# Recognition of a Bifidobacterium ImmA/IrrE Peptidase by a Helical Minibinder

A tyrosine on a β-strand is the landmark of this site on the ImmA/IrrE family metallo-endopeptidase from Bifidobacterium. The strands also present hydrophobic and charged side chains, and flanking loops complete the surface.

Target sequence: MNVTYDDLLREASNSGIRVEECQLQQGLCGFYYEPKHLIVLDETMLDFQKRCTLCHELVHAHNHDQGCSPYGSKAERRARLYTALRLINPHEYAIAERMYGADSYLIACELDVTVQVIEDYKNWLHENVAPPALQHQQGE

Starting minibinder, 88 residues: NPSLNLPRPQLVYFIMLVLTLVVVIQRVIEQEPDEDNNAEVIAEFLQTINQLLQANGLTGEERAQIEAGRREFEAFAKAYAERQRAKQ

Backbone model:
């Protein structure tokens, strides 16, 4: 059961977080503004991009991050990590990886997420899951 | 006399955020004009605009855009205060 864009919108509403869409400058997908509990999304994004961006901004909102502040590099790393862990089903990822190998673009297309989400998930696996050589020695 | 010294990509991001918020904060406040924190949000955002205008590395075009946004938002802030005062 994958989290949908509508699920994320309901989560925002239930948490008192306002979501607005408007045209943003190229290169800006969205942001969170804590003083009004406000998420802004670029209205021109594709559906899978809006889903990933809304999930990302909700992490900031739930943590009361200063979204209009350039100082939040730790908060940004947390939002990227939690987005990847929330949107990626490990079973579906394993199947996609068997199909496409290390090609993050093709995996992202298959799983309907951004390439950044796939890269963040791969980084988490690298840091938190035993390398294949170790698993081979243990499992064989 | 604080100065904001950001790497260029972060400065550009902050500029885009602020210029968007000039419009969106007005829209949000007009939808709920009697929310308790509106005056505080208006004051805080004006401070944010002023902090951005003190940043190192703004181009002339960027500064002009931010100053235009500040004028628009100051006009909004004044009108909002007058309307709220009239409700007493």
């Amino acid at each position: 059961m994958n989290v949908t864009y509508d699920d994320l919108l309901r989560e925002a509403s239930n948490s008192g977080i306002r979501v607005e869409e408007c045209q943003l400058q190229q290169g800006l997908c969205g942001f969170y503004y804590e003083p009004k509990h406000l998420i802004v999304l670029d209205e021109t994004m594709l559906d899978f991009q809006k889903r990933c961006t809304l999930c990302h901004e909700l992490v900031h909102a739930h943590n009361h991050d200063q979204g209009c502040s350039p100082y939040g590099s730790k908060a940004e790393r947390r939002a990227r990590l939690y987005t990847a862990l929330r949107l990626i089903n490990p079973h579906e990822y394993a199947i996609a990886e068997r199909m496409y190998g290390a090609d993050s673009y093709l995996i992202a297309c298959e799983l309907d997420v951004t390439v950044q989400v796939i890269e963040d998930y791969k980084n988490w696996l690298h840091e938190n899951v035993a390398p294949p050589a170790l698993q081979h020695q243990q499992g064989e | 006399n604080p100065s904001l010294n950001l790497p260029r990509p972060q400065l550009v991001y902050f500029i885009m955020l602020v210029l968007t918020l000039v419009v969106v904060i007005q829209r949000v406040i007009e939808q709920e004009p009697d929310e308790d924190n509106n005056a505080e949000v208006i004051a805080e955002f004006l401070q944010t605009i002023n902090q951005l205008l003190q940043a190192n590395g703004l181009t002339g075009e960027e500064r002009a855009q931010i100053e235009a946004g500040r004028r628009e938002f100051e006009a909004f802030a004044k009108a909002y205060a007058e309307r709220q005062r009239a409700k007493q």

At the outset, the binder's first helix lies across target Phe31, Tyr33 and Leu38, while its second helix meets the target loop bearing Pro35 and Lys36. Every structure here is modeled, and every verdict on binding is a prediction drawn from those models, not a measurement. Each round compares one mutation with the best design so far, called the parent sequence.

## Round 1: p.Ile25Tyr

Binder Ile25, in the first helix, rests against target Tyr33. Tyrosine in its place is strongly disfavored by the calculation. The variant cannot be placed reliably on the target, so its contacts are unknown; a large, rigid ring may simply not fit here.

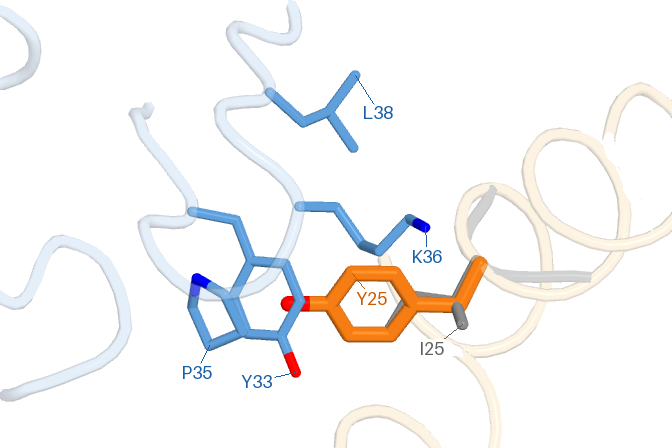
The p.Ile25Tyr variant laid onto the parent's pose, with the old side chain gray, the new one orange, and target Tyr33, Pro35, Lys36 and Leu38 blue. Throughout, dashed lines are the polar contacts of just the one model drawn; the discussion ignores those that don't recur across predictions.

## Round 2: p.Phe45Trp

Phe45, in the binder's second helix, only grazes target Tyr33. The tryptophan variant comes out behind in the prediction. Its indole leans on Tyr33 and hydrogen-bonds to it, but binder Met16 leaves target Leu28, and binder Glu35 loses its salt bridge to target Lys36. Accommodating the larger ring probably costs more elsewhere than it gains locally.

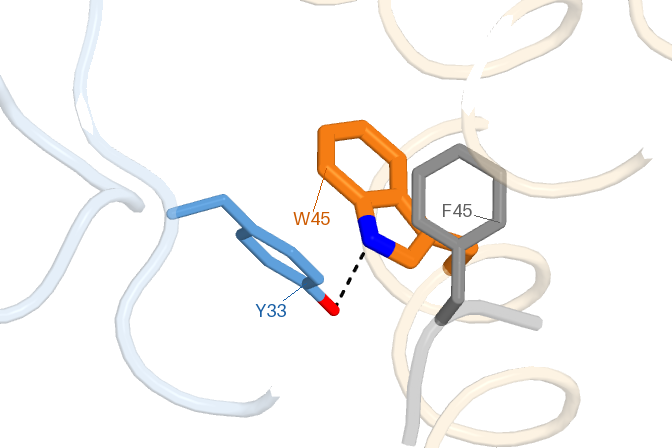
The p.Phe45Trp mutation beside target Tyr33.

## Round 3: p.Tyr13Arg

In the first helix, binder Tyr13 lies against Leu28 of a target loop. Arginine is favored by the calculation and enters the parent sequence. It makes only glancing contact with target Leu28, Gly30, Phe31 and Tyr71, which does not readily explain the gain. A flexible, charged side chain may suit this spot better than a ring.

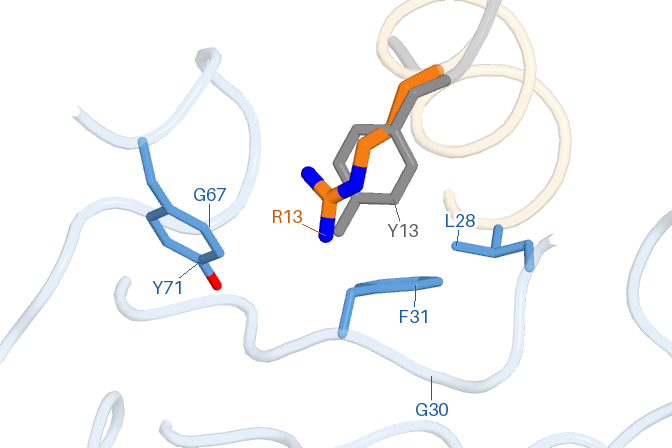
The p.Tyr13Arg mutation with target Leu28, Gly30, Phe31, Gly67 and Tyr71.

## Round 4: p.Ile25His

Histidine now replaces binder Ile25, the neighbor of target Tyr33. This variant falls far behind in the prediction, and the model finds no dependable arrangement for the complex. Since histidine is smaller than tyrosine, ring shape or polarity may matter here as much as bulk.

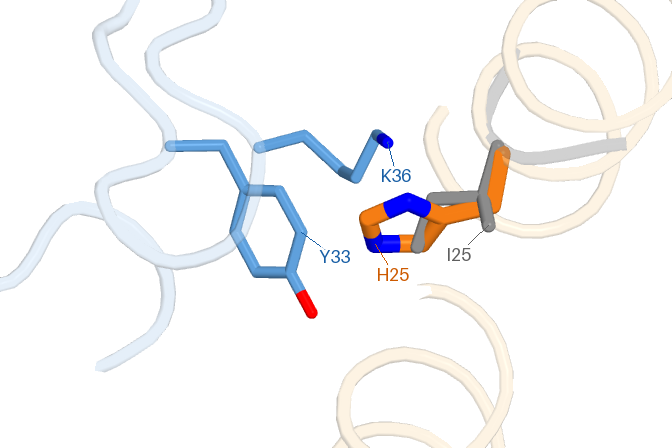
The p.Ile25His variant laid onto the parent's pose, near target Tyr33 and Lys36.

## Round 5: p.Asn38Phe

Binder Asn38, early in the second helix, hydrogen-bonds to target Lys36. The calculation heavily disfavors phenylalanine here. No trustworthy pose emerges, but a plausible cause is the exchange of a small hydrogen-bonding amide for a bulky ring that cannot play that role.

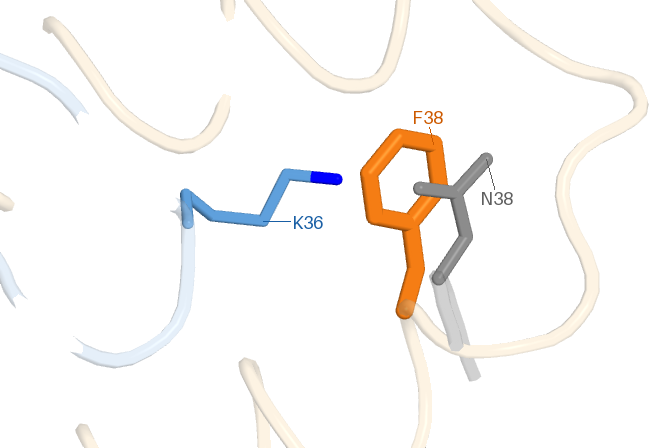
The p.Asn38Phe mutation near target Lys36.

## Round 6: p.Phe45Val

In the model of the current parent sequence, binder Phe45 sits against target Cys68. Valine comes out about level in the prediction and is not retained. It merely brushes target Tyr33; binder Thr48 parts from target Cys68, while binder Val24 reaches target Val40. The aromatic ring appears dispensable.

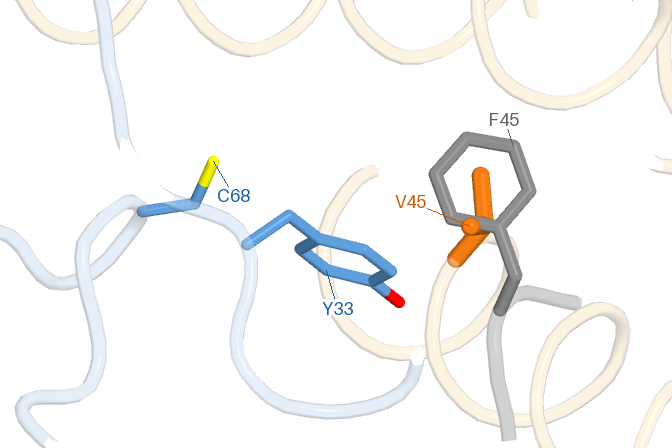
The p.Phe45Val mutation with target Tyr33 and Cys68.

## Round 7: p.Phe45Tyr

This mutation adds a hydroxyl to binder Phe45, whose ring contacts target Cys68. It is disfavored by the calculation. The Cys68 contact survives, but the salt bridge from binder Glu32 to target Arg18 disappears. As with tryptophan, a larger ring bearing a polar group may shift the binder enough to disturb distant contacts.

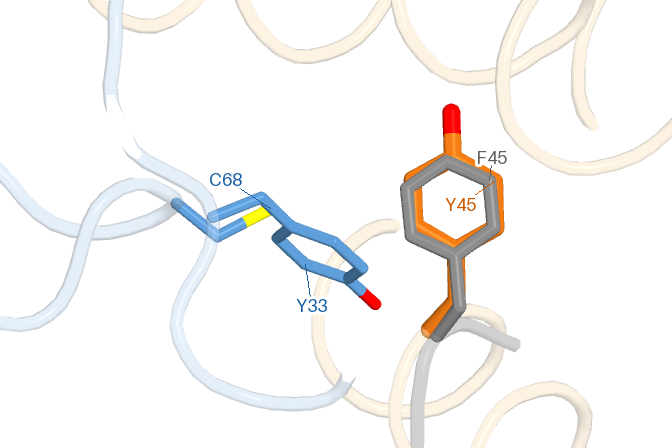
The p.Phe45Tyr mutation with target Tyr33 and Cys68.

## Round 8: p.Val41Ile

Val41 of the binder's second helix nestles against target Pro35 and Lys36. Isoleucine, one carbon larger, comes out behind in the prediction. It keeps those partners, yet binder Asn37 loses its hydrogen bond to the Pro35 backbone. The added bulk may nudge the helix away from the loop.

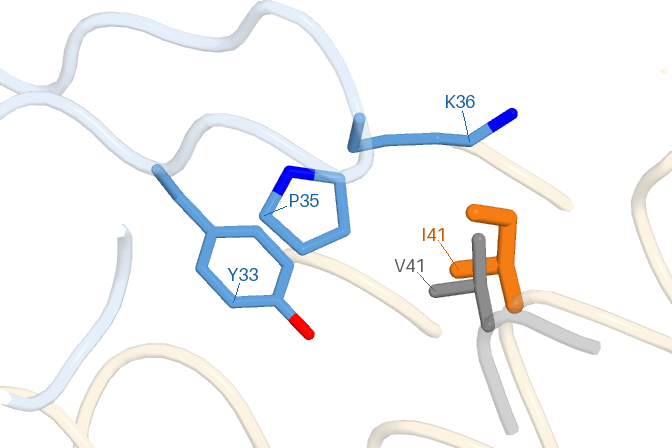
The p.Val41Ile mutation with target Tyr33, Pro35 and Lys36.

## Round 9: p.Asn37Lys

Binder Asn37, in the second helix, donates a hydrogen bond to the backbone of target Pro35. The calculation disfavors lysine, which finds no lasting partner. Binder Val41 also slips off Pro35, and binder Glu35 no longer pairs with target Lys36. Lysine is probably a poor geometric substitute for the short amide, and Lys36 may repel it.

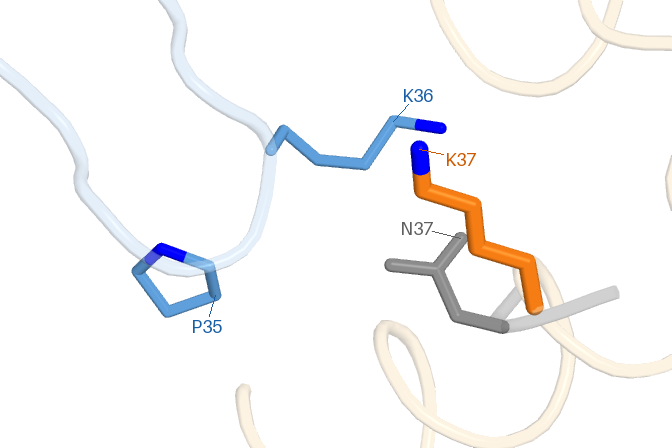
The p.Asn37Lys mutation near target Pro35 and Lys36.

## Round 10: p.Ala43Asp

Ala43, in the binder's second helix, has no persistent contact with the target. Aspartate is neither favored nor disfavored, and the parent sequence stands. The new side chain likewise stays clear of the target, presumably why its charge matters little.

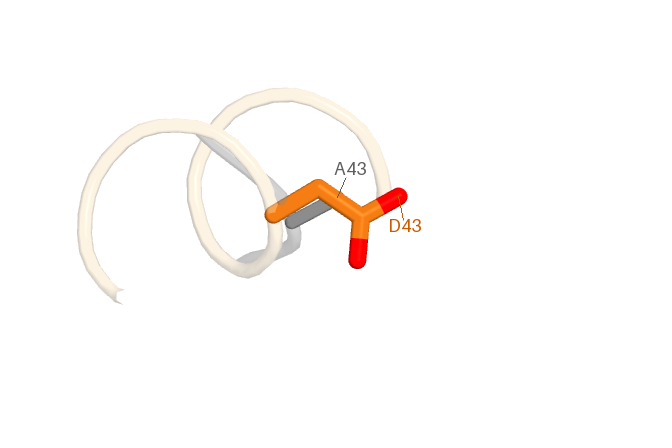
The p.Ala43Asp mutation, with no target residue close enough to draw.

## Round 11: p.Leu17Glu

Binder Leu17, in the first helix, makes hydrophobic contact with target Leu28, Phe31 and Cys68. Glutamate comes out far ahead in the prediction and joins Arg13 in the parent sequence.

Glu17 still lies against Phe31 and Cys68, as its methylene groups allow. Binder Phe14 gains contact with target Ser69, and binder Val24 with target Glu20, while binder Asn37 and Val41 lose their hold on target Pro35. These shifts do not account for so large a gain. The carboxylate may suit backbone amides in the Cys68 loop, although this model shows no such hydrogen bond.

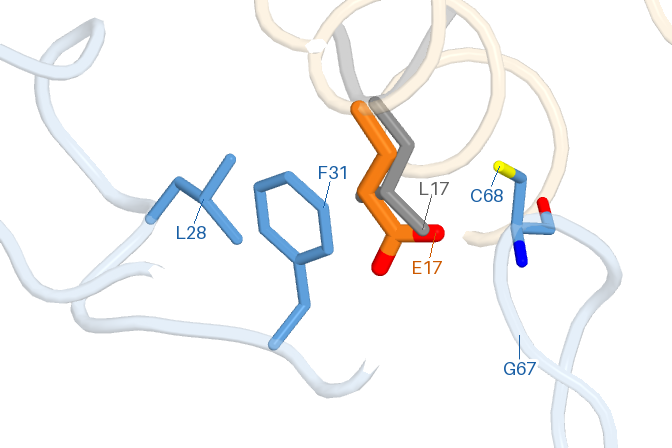
The p.Leu17Glu mutation with target Leu28, Phe31, Gly67 and Cys68.

## Round 12: p.Asn37Val

Binder Asn37 now only skims target Pro35 and Lys36. Valine is disfavored by the calculation and retains just a faint contact with Lys36. Binder Glu17 meets target Ser69 and hydrogen-bonds to its backbone, but binder Phe14, Leu21 and Val28 lose target Ser69, Cys68 and Glu20, respectively. Together with the lysine result, this suggests that asparagine helps seat the binder even when its own contacts look light.

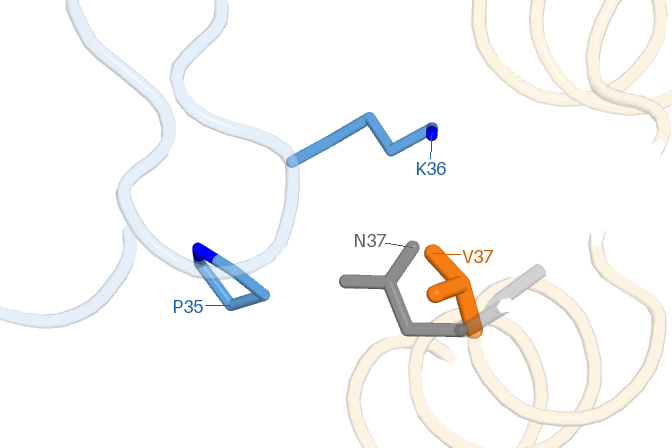
The p.Asn37Val mutation near target Pro35 and Lys36.

## Round 13: p.Gln31Ile

Late in the first helix, binder Gln31 hydrogen-bonds to target Arg18. The isoleucine variant comes out far behind in the prediction. The new side chain keeps no contact with the target, probably because it has neither the reach nor the acceptor oxygen that the arginine requires.

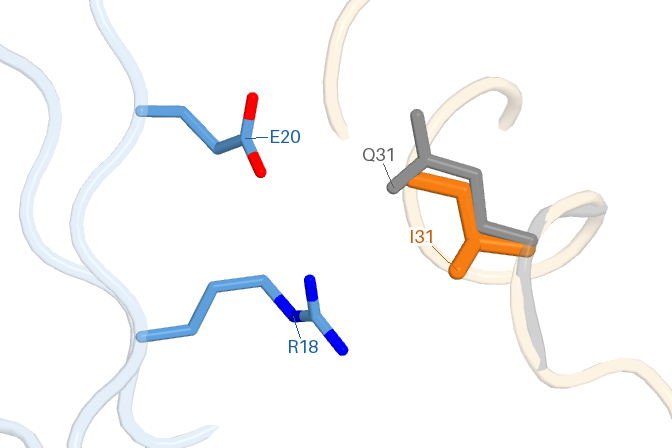
The p.Gln31Ile mutation with target Arg18 and Glu20.

## Round 14: p.Val28Ile

Binder Val28, a helical turn earlier, fits among target Arg18, Glu20 and Lys36. Isoleucine is disfavored by the calculation. It contacts target Arg18 and Leu38, and the salt bridge between binder Glu35 and target Lys36 is lost. As at binder position 41, one extra carbon seems enough to unsettle a nearby polar interaction.

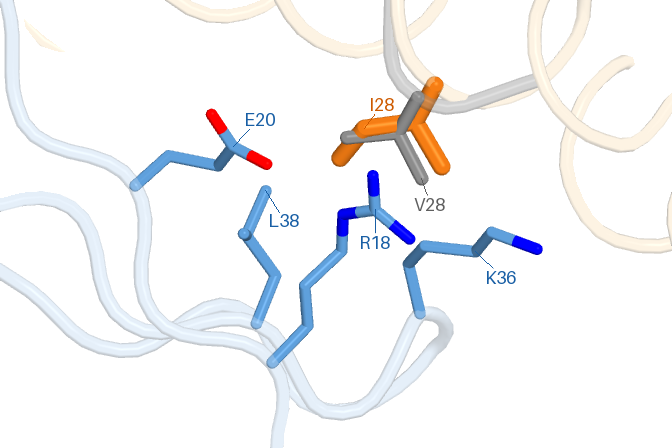
The p.Val28Ile mutation with target Arg18, Glu20, Lys36 and Leu38.

## Round 15: p.Ile25Leu

Binder Ile25, still against target Tyr33, is exchanged for its isomer. Leucine comes out ahead in the prediction and is carried into the parent sequence. It keeps Tyr33 and adds target Lys36, while binder Val41 regains target Pro35. Moving the branch farther from the backbone apparently improves the fit without adding volume.

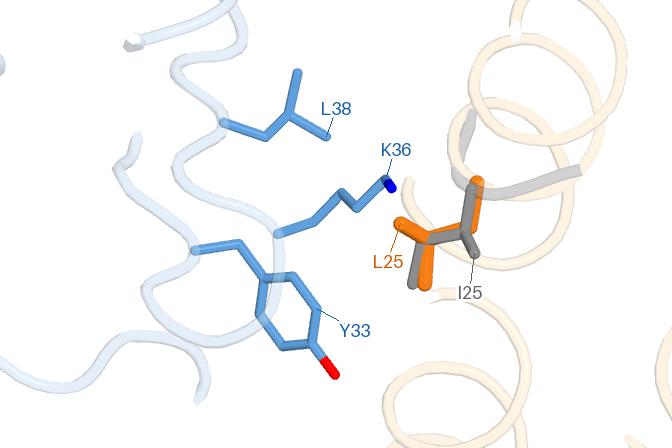
The p.Ile25Leu mutation with target Tyr33, Lys36 and Leu38.

## Round 16: p.Leu25Ala

Binder Leu25, which spans target Tyr33 and Lys36, is trimmed to a methyl side chain. The calculation disfavors the change, so leucine stays. Alanine makes no sustained contact with the target and likely leaves unfilled the space that leucine occupies.

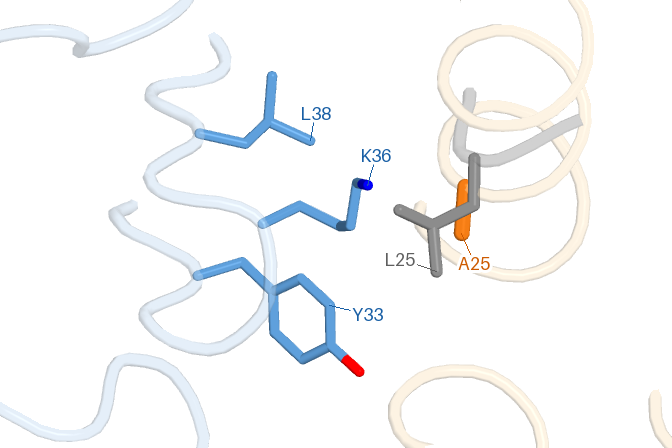
The p.Leu25Ala mutation with target Tyr33, Lys36 and Leu38.

## What the target asks of a binder

The best design of the series carries p.Tyr13Arg/p.Leu17Glu/p.Ile25Leu. It comes out far ahead of the starting design in the prediction, and its interface is modeled with confidence.

Final sequence: NPSLNLPRPQLVRFIMEVLTLVVVLQRVIEQEPDEDNNAEVIAEFLQTINQLLQANGLTGEERAQIEAGRREFEAFAKAYAERQRAKQ

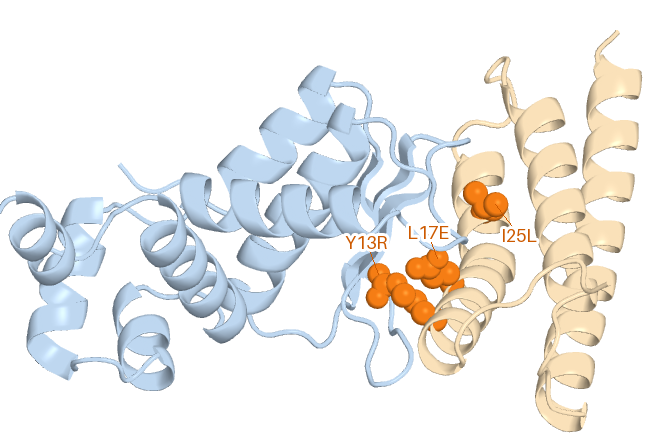
The whole final complex, with the target pale blue, the binder pale orange, and the side chains that differ from the start as orange spheres.

The predictions favor a first helix with a largely nonpolar middle, where binder Thr20, Leu21 and Leu25 cover target Phe31 and Tyr33. Binder position 25 does best with a medium aliphatic side chain: leucine leads isoleucine and alanine, while tyrosine and histidine fare very poorly. Toward the start of that helix, charged side chains are preferred. Binder Glu17 lies against target Phe31 and Cys68, and in the final model binder Arg13 contacts target Leu28 and hydrogen-bonds to the backbone of target Gly30.

Around target Arg18, Pro35 and Lys36, the predictions favor keeping the binder's hydrogen-bonding amides, Gln31, Asn37 and Asn38. Binder Glu35 forms salt bridges to Arg18 and Lys36, although no round tests it directly. Binder position 43 tolerates aspartate, and position 45 accepts valine about as well as phenylalanine. On the predicted evidence, the changes to avoid are hydrophobic replacements for those amides, lysine at binder position 37, isoleucine in place of the compact valines at 28 and 41, and larger rings at 45.